Q: The target is a DUF6998 domain-containing protein from Alphaproteobacteria: MIILPDPIKALYAAHIAMCKHFAHTGLTFTLDGKLVGDIGEAVVAEAFGITLCRQRTPGVDGHAVDGRSVQIKATGLAKAGPAFTPGEGIADHLIFVRIDFAAGNATVLYNGPEAPVRRLLPAIWSGTKVVRLAQVLITDATVSNERRLLRVR

The starting minibinder is: MLTDEQRAVLLRITDEIEELDEEQRREIEEGGDPEGPLAVEIARRFYAEMEAAQLSREIIRAFADILMNYSDDPIAIILGQAIYLYLLSQ

Predicted starting complex, target first:
Amino acid sequence: MIILPDPIKALYAAHIAMCKHFAHTGLTFTLDGKLVGDIGEAVVAEAFGITLCRQRTPGVDGHAVDGRSVQIKATGLAKAGPAFTPGEGIADHLIFVRIDFAAGNATVLYNGPEAPVRRLLPAIWSGTKVVRLAQVLITDATVSNERRLLRVR
Amino acid sequence: MLTDEQRAVLLRITDEIEELDEEQRREIEEGGDPEGPLAVEIARRFYAEMEAAQLSREIIRAFADILMNYSDDPIAIILGQAIYLYLLSQ
Repeated sequence: MIILPDPIKALYAAHIAMCKHFAHTGLTFTLDGKLVGDIGEAVVAEAFGITLCRQRTPGVDGHAVDGRSVQIKATGLAKAGPAFTPGEGIADHLIFVRIDFAAGNATVLYNGPEAPVRRLLPAIWSGTKVVRLAQVLITDATVSNERRLLRVR
Repeated sequence: MLTDEQRAVLLRITDEIEELDEEQRREIEEGGDPEGPLAVEIARRFYAEMEAAQLSREIIRAFADILMNYSDDPIAIILGQAIYLYLLSQ
């Protein structure tokens, strides 16, 4: 479990205030998208000592200390799996986290080779496709401890 | 640690749940929860497949827990509950 930095707690408090202000609209204002992805990359990179790429390479967010390429996926939703788009390369390693803004933490749901998760997708697809969370958890259970990235923080 | 064959059995079961047609899904939901006849029949078949793959009771329980707690598909949740109840009866 990764503890979220205090600035993210402040962001969440402001988000809640906004939702309350506009409650009459019926809109949900889901914390999602690029912001959640960037938060996930930042907190995972710090926790695992990953050096993030300065220029985005599709399918690779950074590199571990041992040189493995790493993709980082994040969701703010309780039961969502990781999302992939066609044309992304396959990194050596995948870390998938669920961010719980209310609790102020991120839970690592997958820490292992990326290829077994990517094989759960069709060979060819269009648009964004989400791998089902249940299948990701089954796949994580098959990852040997030797293959996992270790926390540095 | 799961073997490749054991992992494939579990993944295939998740695919079979996804591939249930609308009539089967309706029957499971209208059958009244994990004790309905179709849910029980499917759960027994999945349990037998997991047992034939030599998955332990602990792993079968963990798989049922994944379906119940980490699926957004109500049919998967019901079938996870049915597997859990069948496991307890064994």

A: All structures and binding effects discussed here are computed predictions, not experimental measurements.

Q: Would aspartate in place of the binder's Glu19 help or hurt the interaction?

A: Neither, really, by prediction. This helix 1 position makes no lasting contact with the target with either acidic side chain. The starting design remains the incumbent, the best so far and the basis for the next mutant.

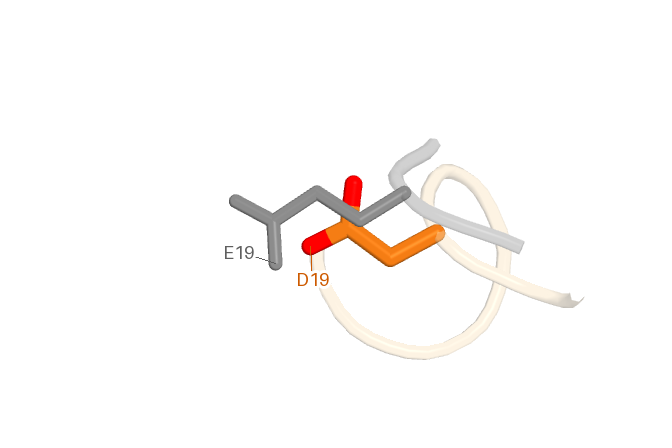
Aspartate (orange) in place of Glu19 (gray), with no target residue, blue in close-ups, near enough to draw. Only one of the repeated predictions is pictured each time, with dashes for its possible hydrogen bonds; the text counts only contacts that most of the models share.

Q: Tell me if threonine in place of Ile75 compromises binding.

A: No, predicted binding is intact. Neither side chain engages the target from this spot in helix 5, and the incumbent stays.

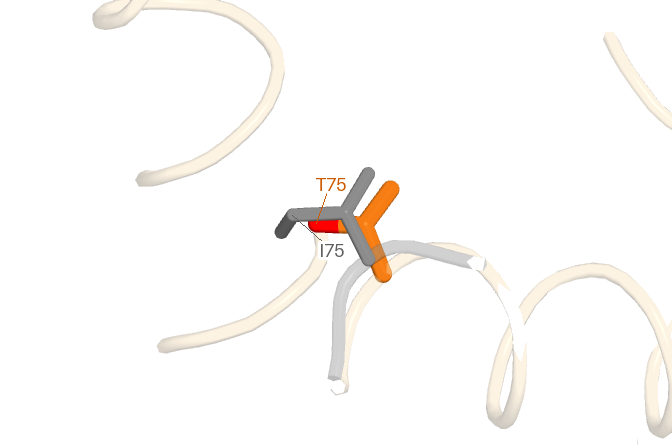
Threonine in place of Ile75, with no target residue in drawing range.

Q: Say whether tyrosine in place of Arg7, with glutamate in place of Thr14, raises binding.

A: It does, and the predicted gain is large. Both sit in helix 1. Arg7 lies near the target's like-charged Arg119 and touches its Thr142, whereas tyrosine rests against target Leu120 and Ile138 and hydrogen-bonds to Thr139. Thr14 hydrogen-bonds to target Arg132 and Gln135, while glutamate forms a salt bridge with Arg132.

The binder also repositions, pairing its Asp4 with target Arg119. Better charge matching and nonpolar contact plausibly help, though neither mutation can take sole credit. This mutant becomes the incumbent.

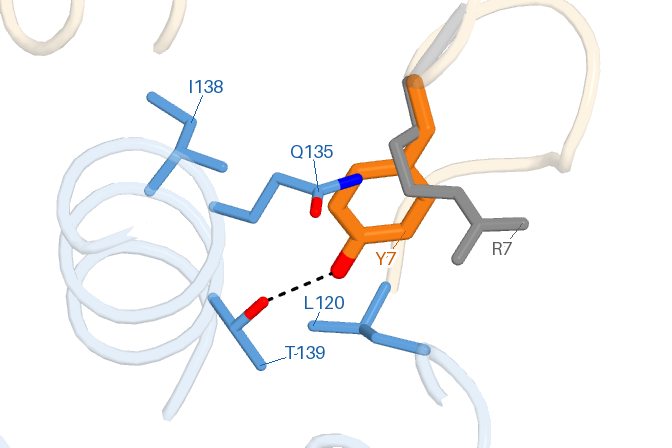
Tyrosine in place of Arg7 beside target Leu120, Gln135, Ile138 and Thr139, with the old binder overlaid on the new pose.

Q: Should I expect asparagine in place of Tyr7, with tryptophan in place of Leu10, to boost binding?

A: No, expect a steep decline. Both outgoing helix 1 residues lie against target Ile138. Asparagine offers less nonpolar surface and tryptophan may be too bulky, but the mutant cannot be placed reliably on the target, so the cause is uncertain. Neither is kept.

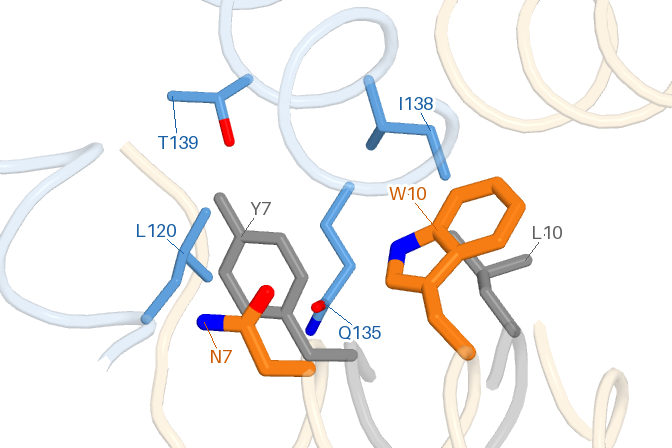
Asparagine in place of Tyr7 and tryptophan in place of Leu10, with target Leu120, Gln135, Ile138 and Thr139.

Q: Would the mutant with tryptophan in place of Ile66 bind more weakly than the incumbent, or more strongly?

A: Much more weakly, the prediction says. From helix 4, Ile66 nestles against the target's nonpolar Ala134, Leu137 and Ile138. Tryptophan yields no dependable bound arrangement, perhaps because its large rings do not fit. Isoleucine stays.

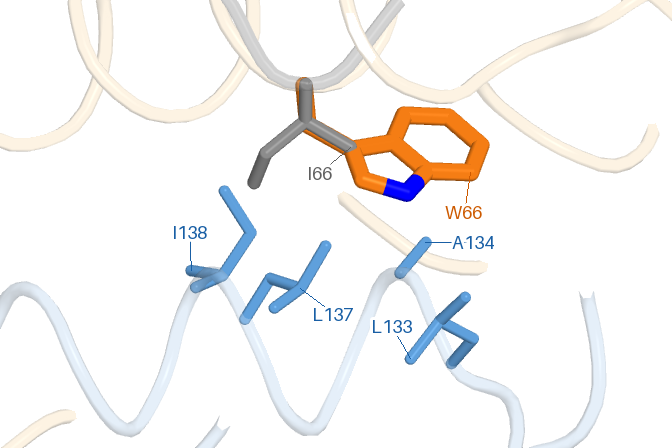
Tryptophan in place of Ile66, with target Leu133, Ala134, Leu137 and Ile138.

Q: What is the expected outcome of glutamate in place of Asp4, with leucine in place of Tyr7?

A: Predicted binding is about unchanged. Position 4, in helix 1, loses its salt bridge to target Arg119. Leucine meets target Ile138 and Thr142 but cannot hydrogen-bond to Thr139. The binder resettles with its Leu11 against target Leu120, Gln135 and Ile138, which may compensate. The incumbent stands.

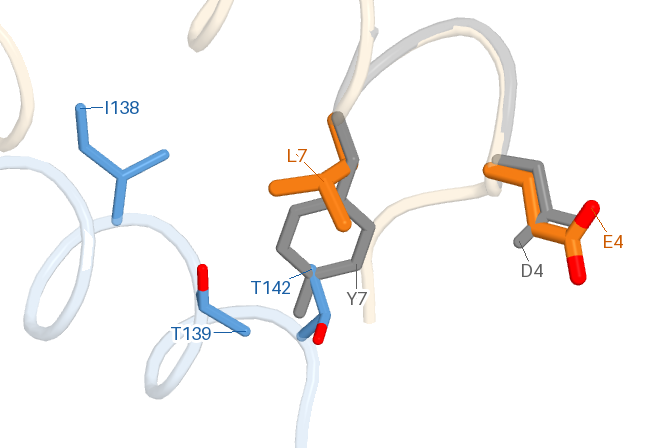
Leucine in place of Tyr7 and glutamate in place of Asp4 near target Ile138, Thr139 and Thr142, with the old binder overlaid on the new pose.

Q: Would glutamate in place of Ile66 help or hurt?

A: It is predicted to hurt badly, and no trustworthy complex emerges. A charge is probably costly against target Ala134, Leu137 and Ile138, whose side chains cannot replace the water a carboxylate gives up. The mutation is dropped.

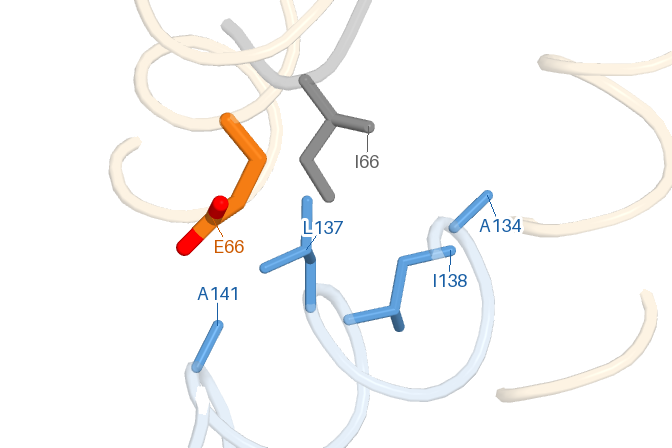
Glutamate in place of Ile66, with target Ala134, Leu137, Ile138 and Ala141.

Q: Tell me if leucine in place of Met1, with arginine in place of Glu14, compromises binding.

A: Yes, modelled binding is severely compromised. In the incumbent, the terminal Met1 touches target Pro116, Thr142 and Val143, and Glu14 pairs with target Arg132. The mutant's placement is uncertain. Turning that pairing into repulsion is a plausible cause, although the mutations are not separated here. Both are discarded.

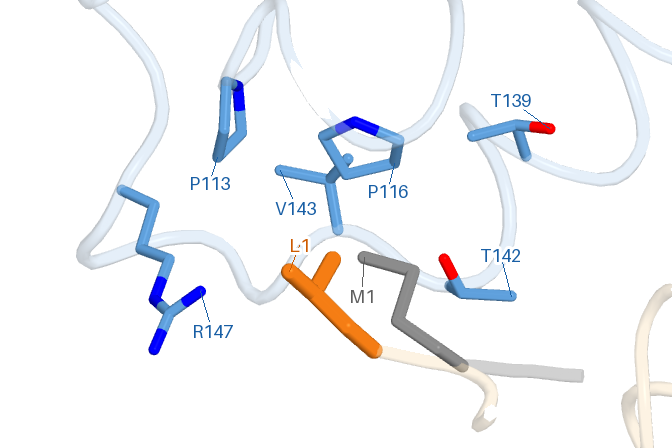
Leucine in place of Met1, with target residues including Pro116, Thr142 and Val143.

Q: Say whether alanine in place of Tyr70 raises binding.

A: It doesn't; it sharply lowers predicted binding. This helix 4 tyrosine leans on target Leu109 and Leu137, while alanine has only a backbone hydrogen bond to target Lys79. A methyl group seems too small to cover those leucines, so tyrosine stays.

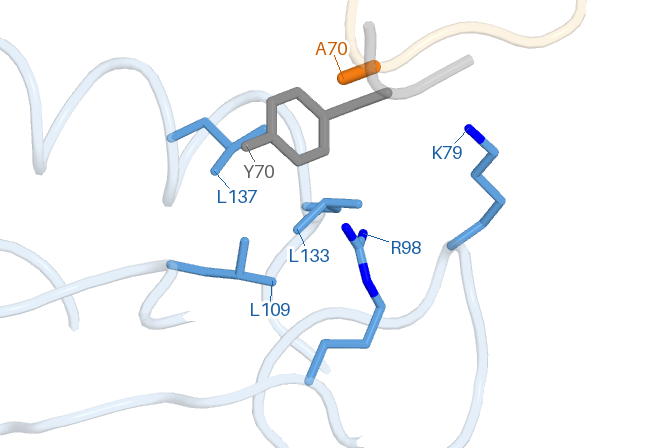
Alanine in place of Tyr70, with target residues including Lys79, Leu109 and Leu137.

Q: Should I expect a boost from leucine in place of Tyr70, with tryptophan in place of Asp72?

A: No, expect a large decline. Leucine fails to keep tyrosine's hold on target Leu109 and Leu137. In the adjoining loop, tryptophan retains aspartate's contact with target Lys79 and adds Leu133, while elsewhere binder Asp4 parts from target Arg119. Given the alanine result, losing tyrosine probably contributes. Neither mutation carries forward.

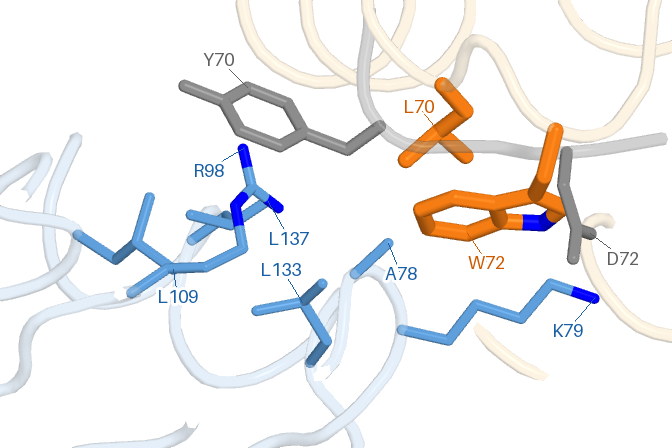
Leucine in place of Tyr70 and tryptophan in place of Asp72, with target residues including Lys79, Leu109, Leu133 and Leu137.

Q: Would glutamate in place of Asp4, with phenylalanine in place of Tyr7, make binding weaker or stronger?

A: Far weaker, by prediction. The salt bridge to target Arg119 and the hydrogen bond to Thr139 disappear. Phenylalanine touches target Ile138, Thr139 and Thr142, and the binder moves, drawing its Met1 off target Pro116 and Thr142.

The earlier mutant with Glu4 and Leu7 loses the same polar bonds yet holds level. That implicates phenylalanine, but the contacts do not clearly explain why. The incumbent remains.

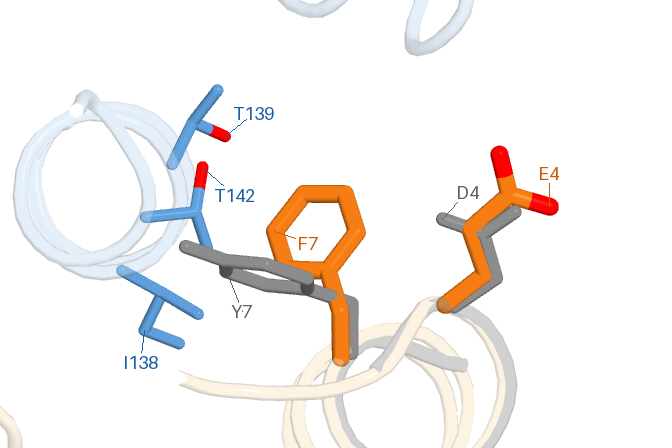
Phenylalanine in place of Tyr7 and glutamate in place of Asp4 near target Ile138, Thr139 and Thr142, with the old binder overlaid on the new pose.

Q: What is the expected outcome of isoleucine in place of Leu10, with glycine in place of Ala62?

A: Greatly diminished binding is expected, with no convincing bound structure. Leu10 contacts target Ile138, and Ala62 grazes target Ile138 and Ala141. Different branching could spoil the fit, or glycine could loosen helix 4. Both mutations are set aside.

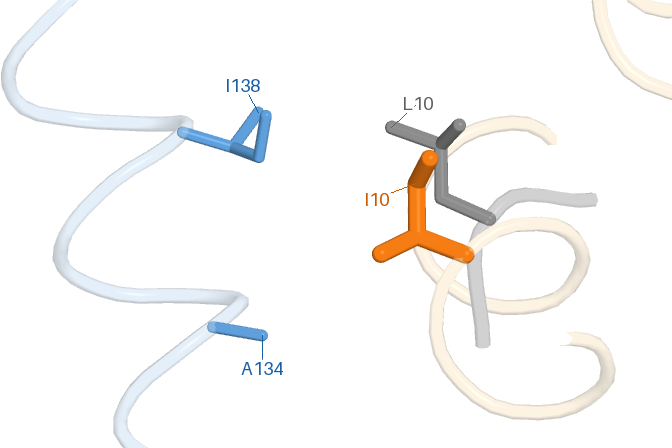
Isoleucine in place of Leu10, with target Ala134 and Ile138.

Q: Would glutamine in place of Met1, with methionine in place of Tyr7, help or hurt?

A: Neither, really, as modelled. Glutamine only brushes target Arg119 and Thr142, and binder Asp4 loses its salt bridge. Methionine gives up tyrosine's contacts with target Leu120 and Thr139 but lies along Gln135 and Ile138, which may suffice. The incumbent is retained.

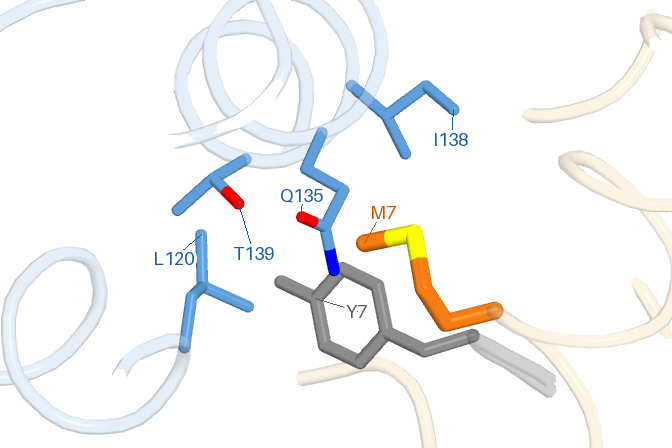
Methionine in place of Tyr7, with target Leu120, Gln135, Ile138 and Thr139.

Q: Tell me if alanine in place of Glu14 compromises binding.

A: Yes, predicted binding falls a long way. The salt bridge to target Arg132 gives way to a faint contact with Ile138, and the binder slips, separating its Asp4 from target Arg119. This lone mutation shows that Glu14 matters, probably through its charge and reach. Glutamate stays.

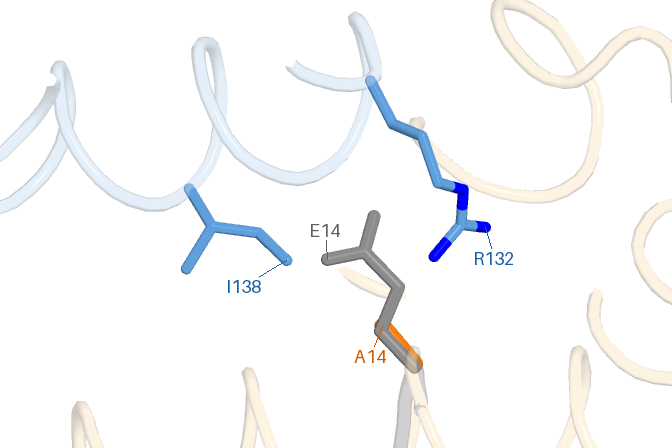
Alanine in place of Glu14 near target Arg132 and Ile138, with the old binder overlaid on the new pose.

Q: Say whether leucine in place of Ile66 raises binding.

A: It doesn't; computed binding drops greatly. Both side chains meet target Ala134, Leu137 and Ile138, so the local contacts do not explain it. The binder does move, with its Met1 and Leu2 losing contacts, suggesting that exact shape at position 66 affects how it sits. Isoleucine is kept.

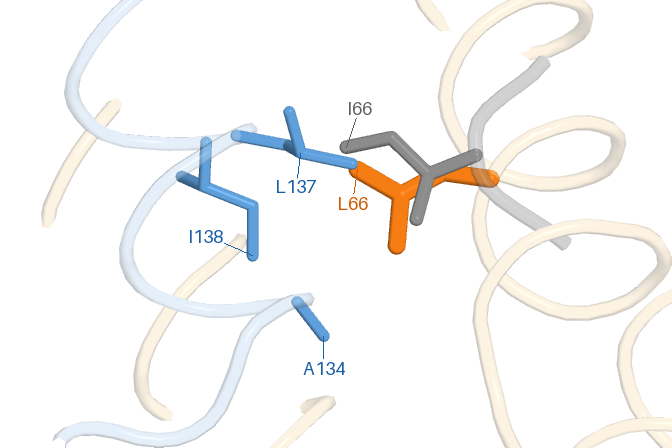
Leucine in place of Ile66, with target Ala134, Leu137 and Ile138.

Q: Should I expect arginine in place of Glu41, with leucine in place of Glu49, to boost binding?

A: Yes, a boost is predicted. Neither helix 3 position consistently touches the target before or after, so contacts offer no explanation. An indirect effect on the binder's charge or fold is possible. The pair carries forward in the new incumbent.

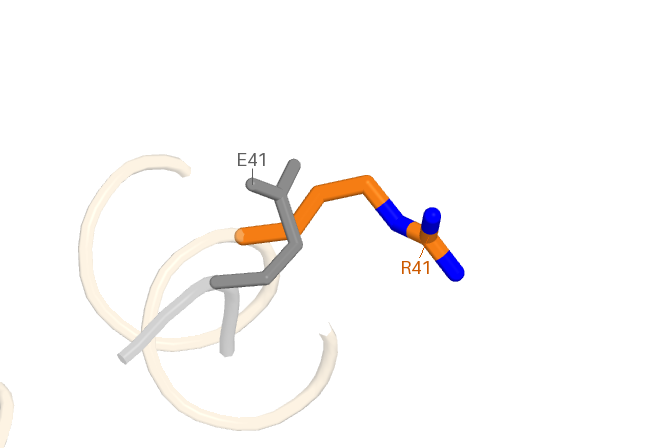
Arginine in place of Glu41, with no target residue near enough to show.

Q: Would asparagine in place of Asp15 make binding weaker than the incumbent's, or stronger?

A: Stronger, the prediction suggests. This helix 1 position trades a salt bridge with target Arg132 for hydrogen bonds to Arg132 and Gln135. The binder adjusts, its Tyr7 leaving target Leu120 to lie against Thr139 and Thr142. With binder Glu14 and Glu18 pairing with that arginine, a neutral amide that can donate and accept hydrogen bonds may suit better than another acid. This mutant becomes the incumbent.

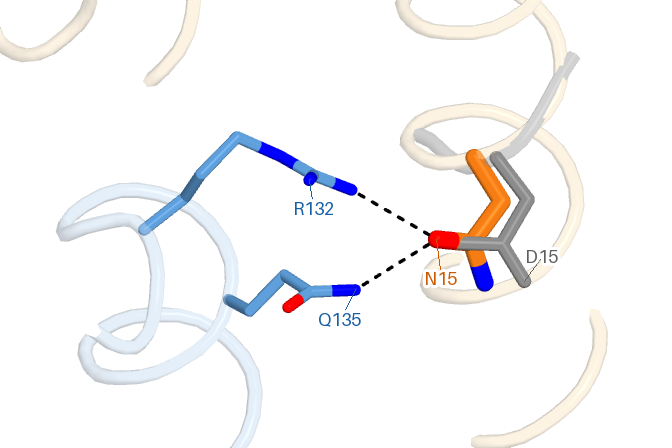
Asparagine in place of Asp15 near target Arg132 and Gln135, with the old binder overlaid on the new pose.

Q: Which design is best overall?

A: This incumbent, which has acquired Tyr7, Glu14, Asn15, Arg41 and Leu49. Its interface is confidently modelled, and its predicted binding is far better than the starting design's.

Its sequence is: MLTDEQYAVLLRIENEIEELDEEQRREIEEGGDPEGPLAVRIARRFYALMEAAQLSREIIRAFADILMNYSDDPIAIILGQAIYLYLLSQ

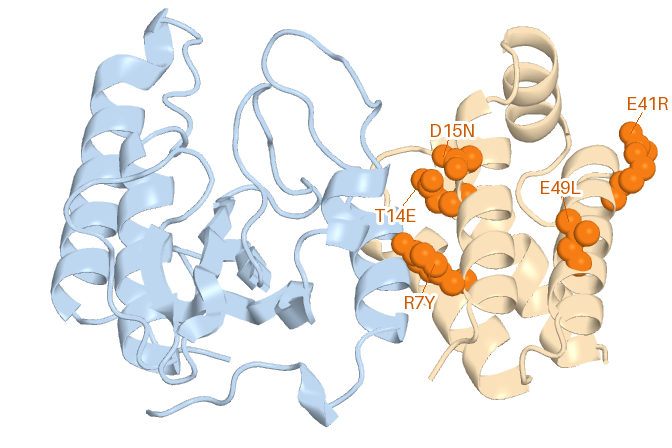
The final complex, with the target pale blue, the binder pale orange and the changed side chains as orange spheres.

Q: What does this target want from a binder?

A: The predictions favor closely fitted nonpolar contact with target Leu133, Ala134, Leu137 and Ile138, supplied by binder Tyr7, Leu10, Leu11, Phe63, Ile66 and Tyr70. Isoleucine is preferred at 66 and tyrosine at 70. Position 7 suits tyrosine, though leucine and methionine hold level in paired mutations.

Around target Arg132 and Gln135, they favor glutamate at binder position 14 and asparagine at 15, alongside the unvaried Glu18. Away from the interface, binder Arg41 and Leu49 are favored together for unclear reasons.

They argue against trimming binder positions 14 or 70 to alanine, and against bulk, negative charge or even altered branching at 66. Arginine at 14, leucine at 70, asparagine or phenylalanine at 7 and replacements for Leu10 also look risky, though that evidence comes only from paired mutations.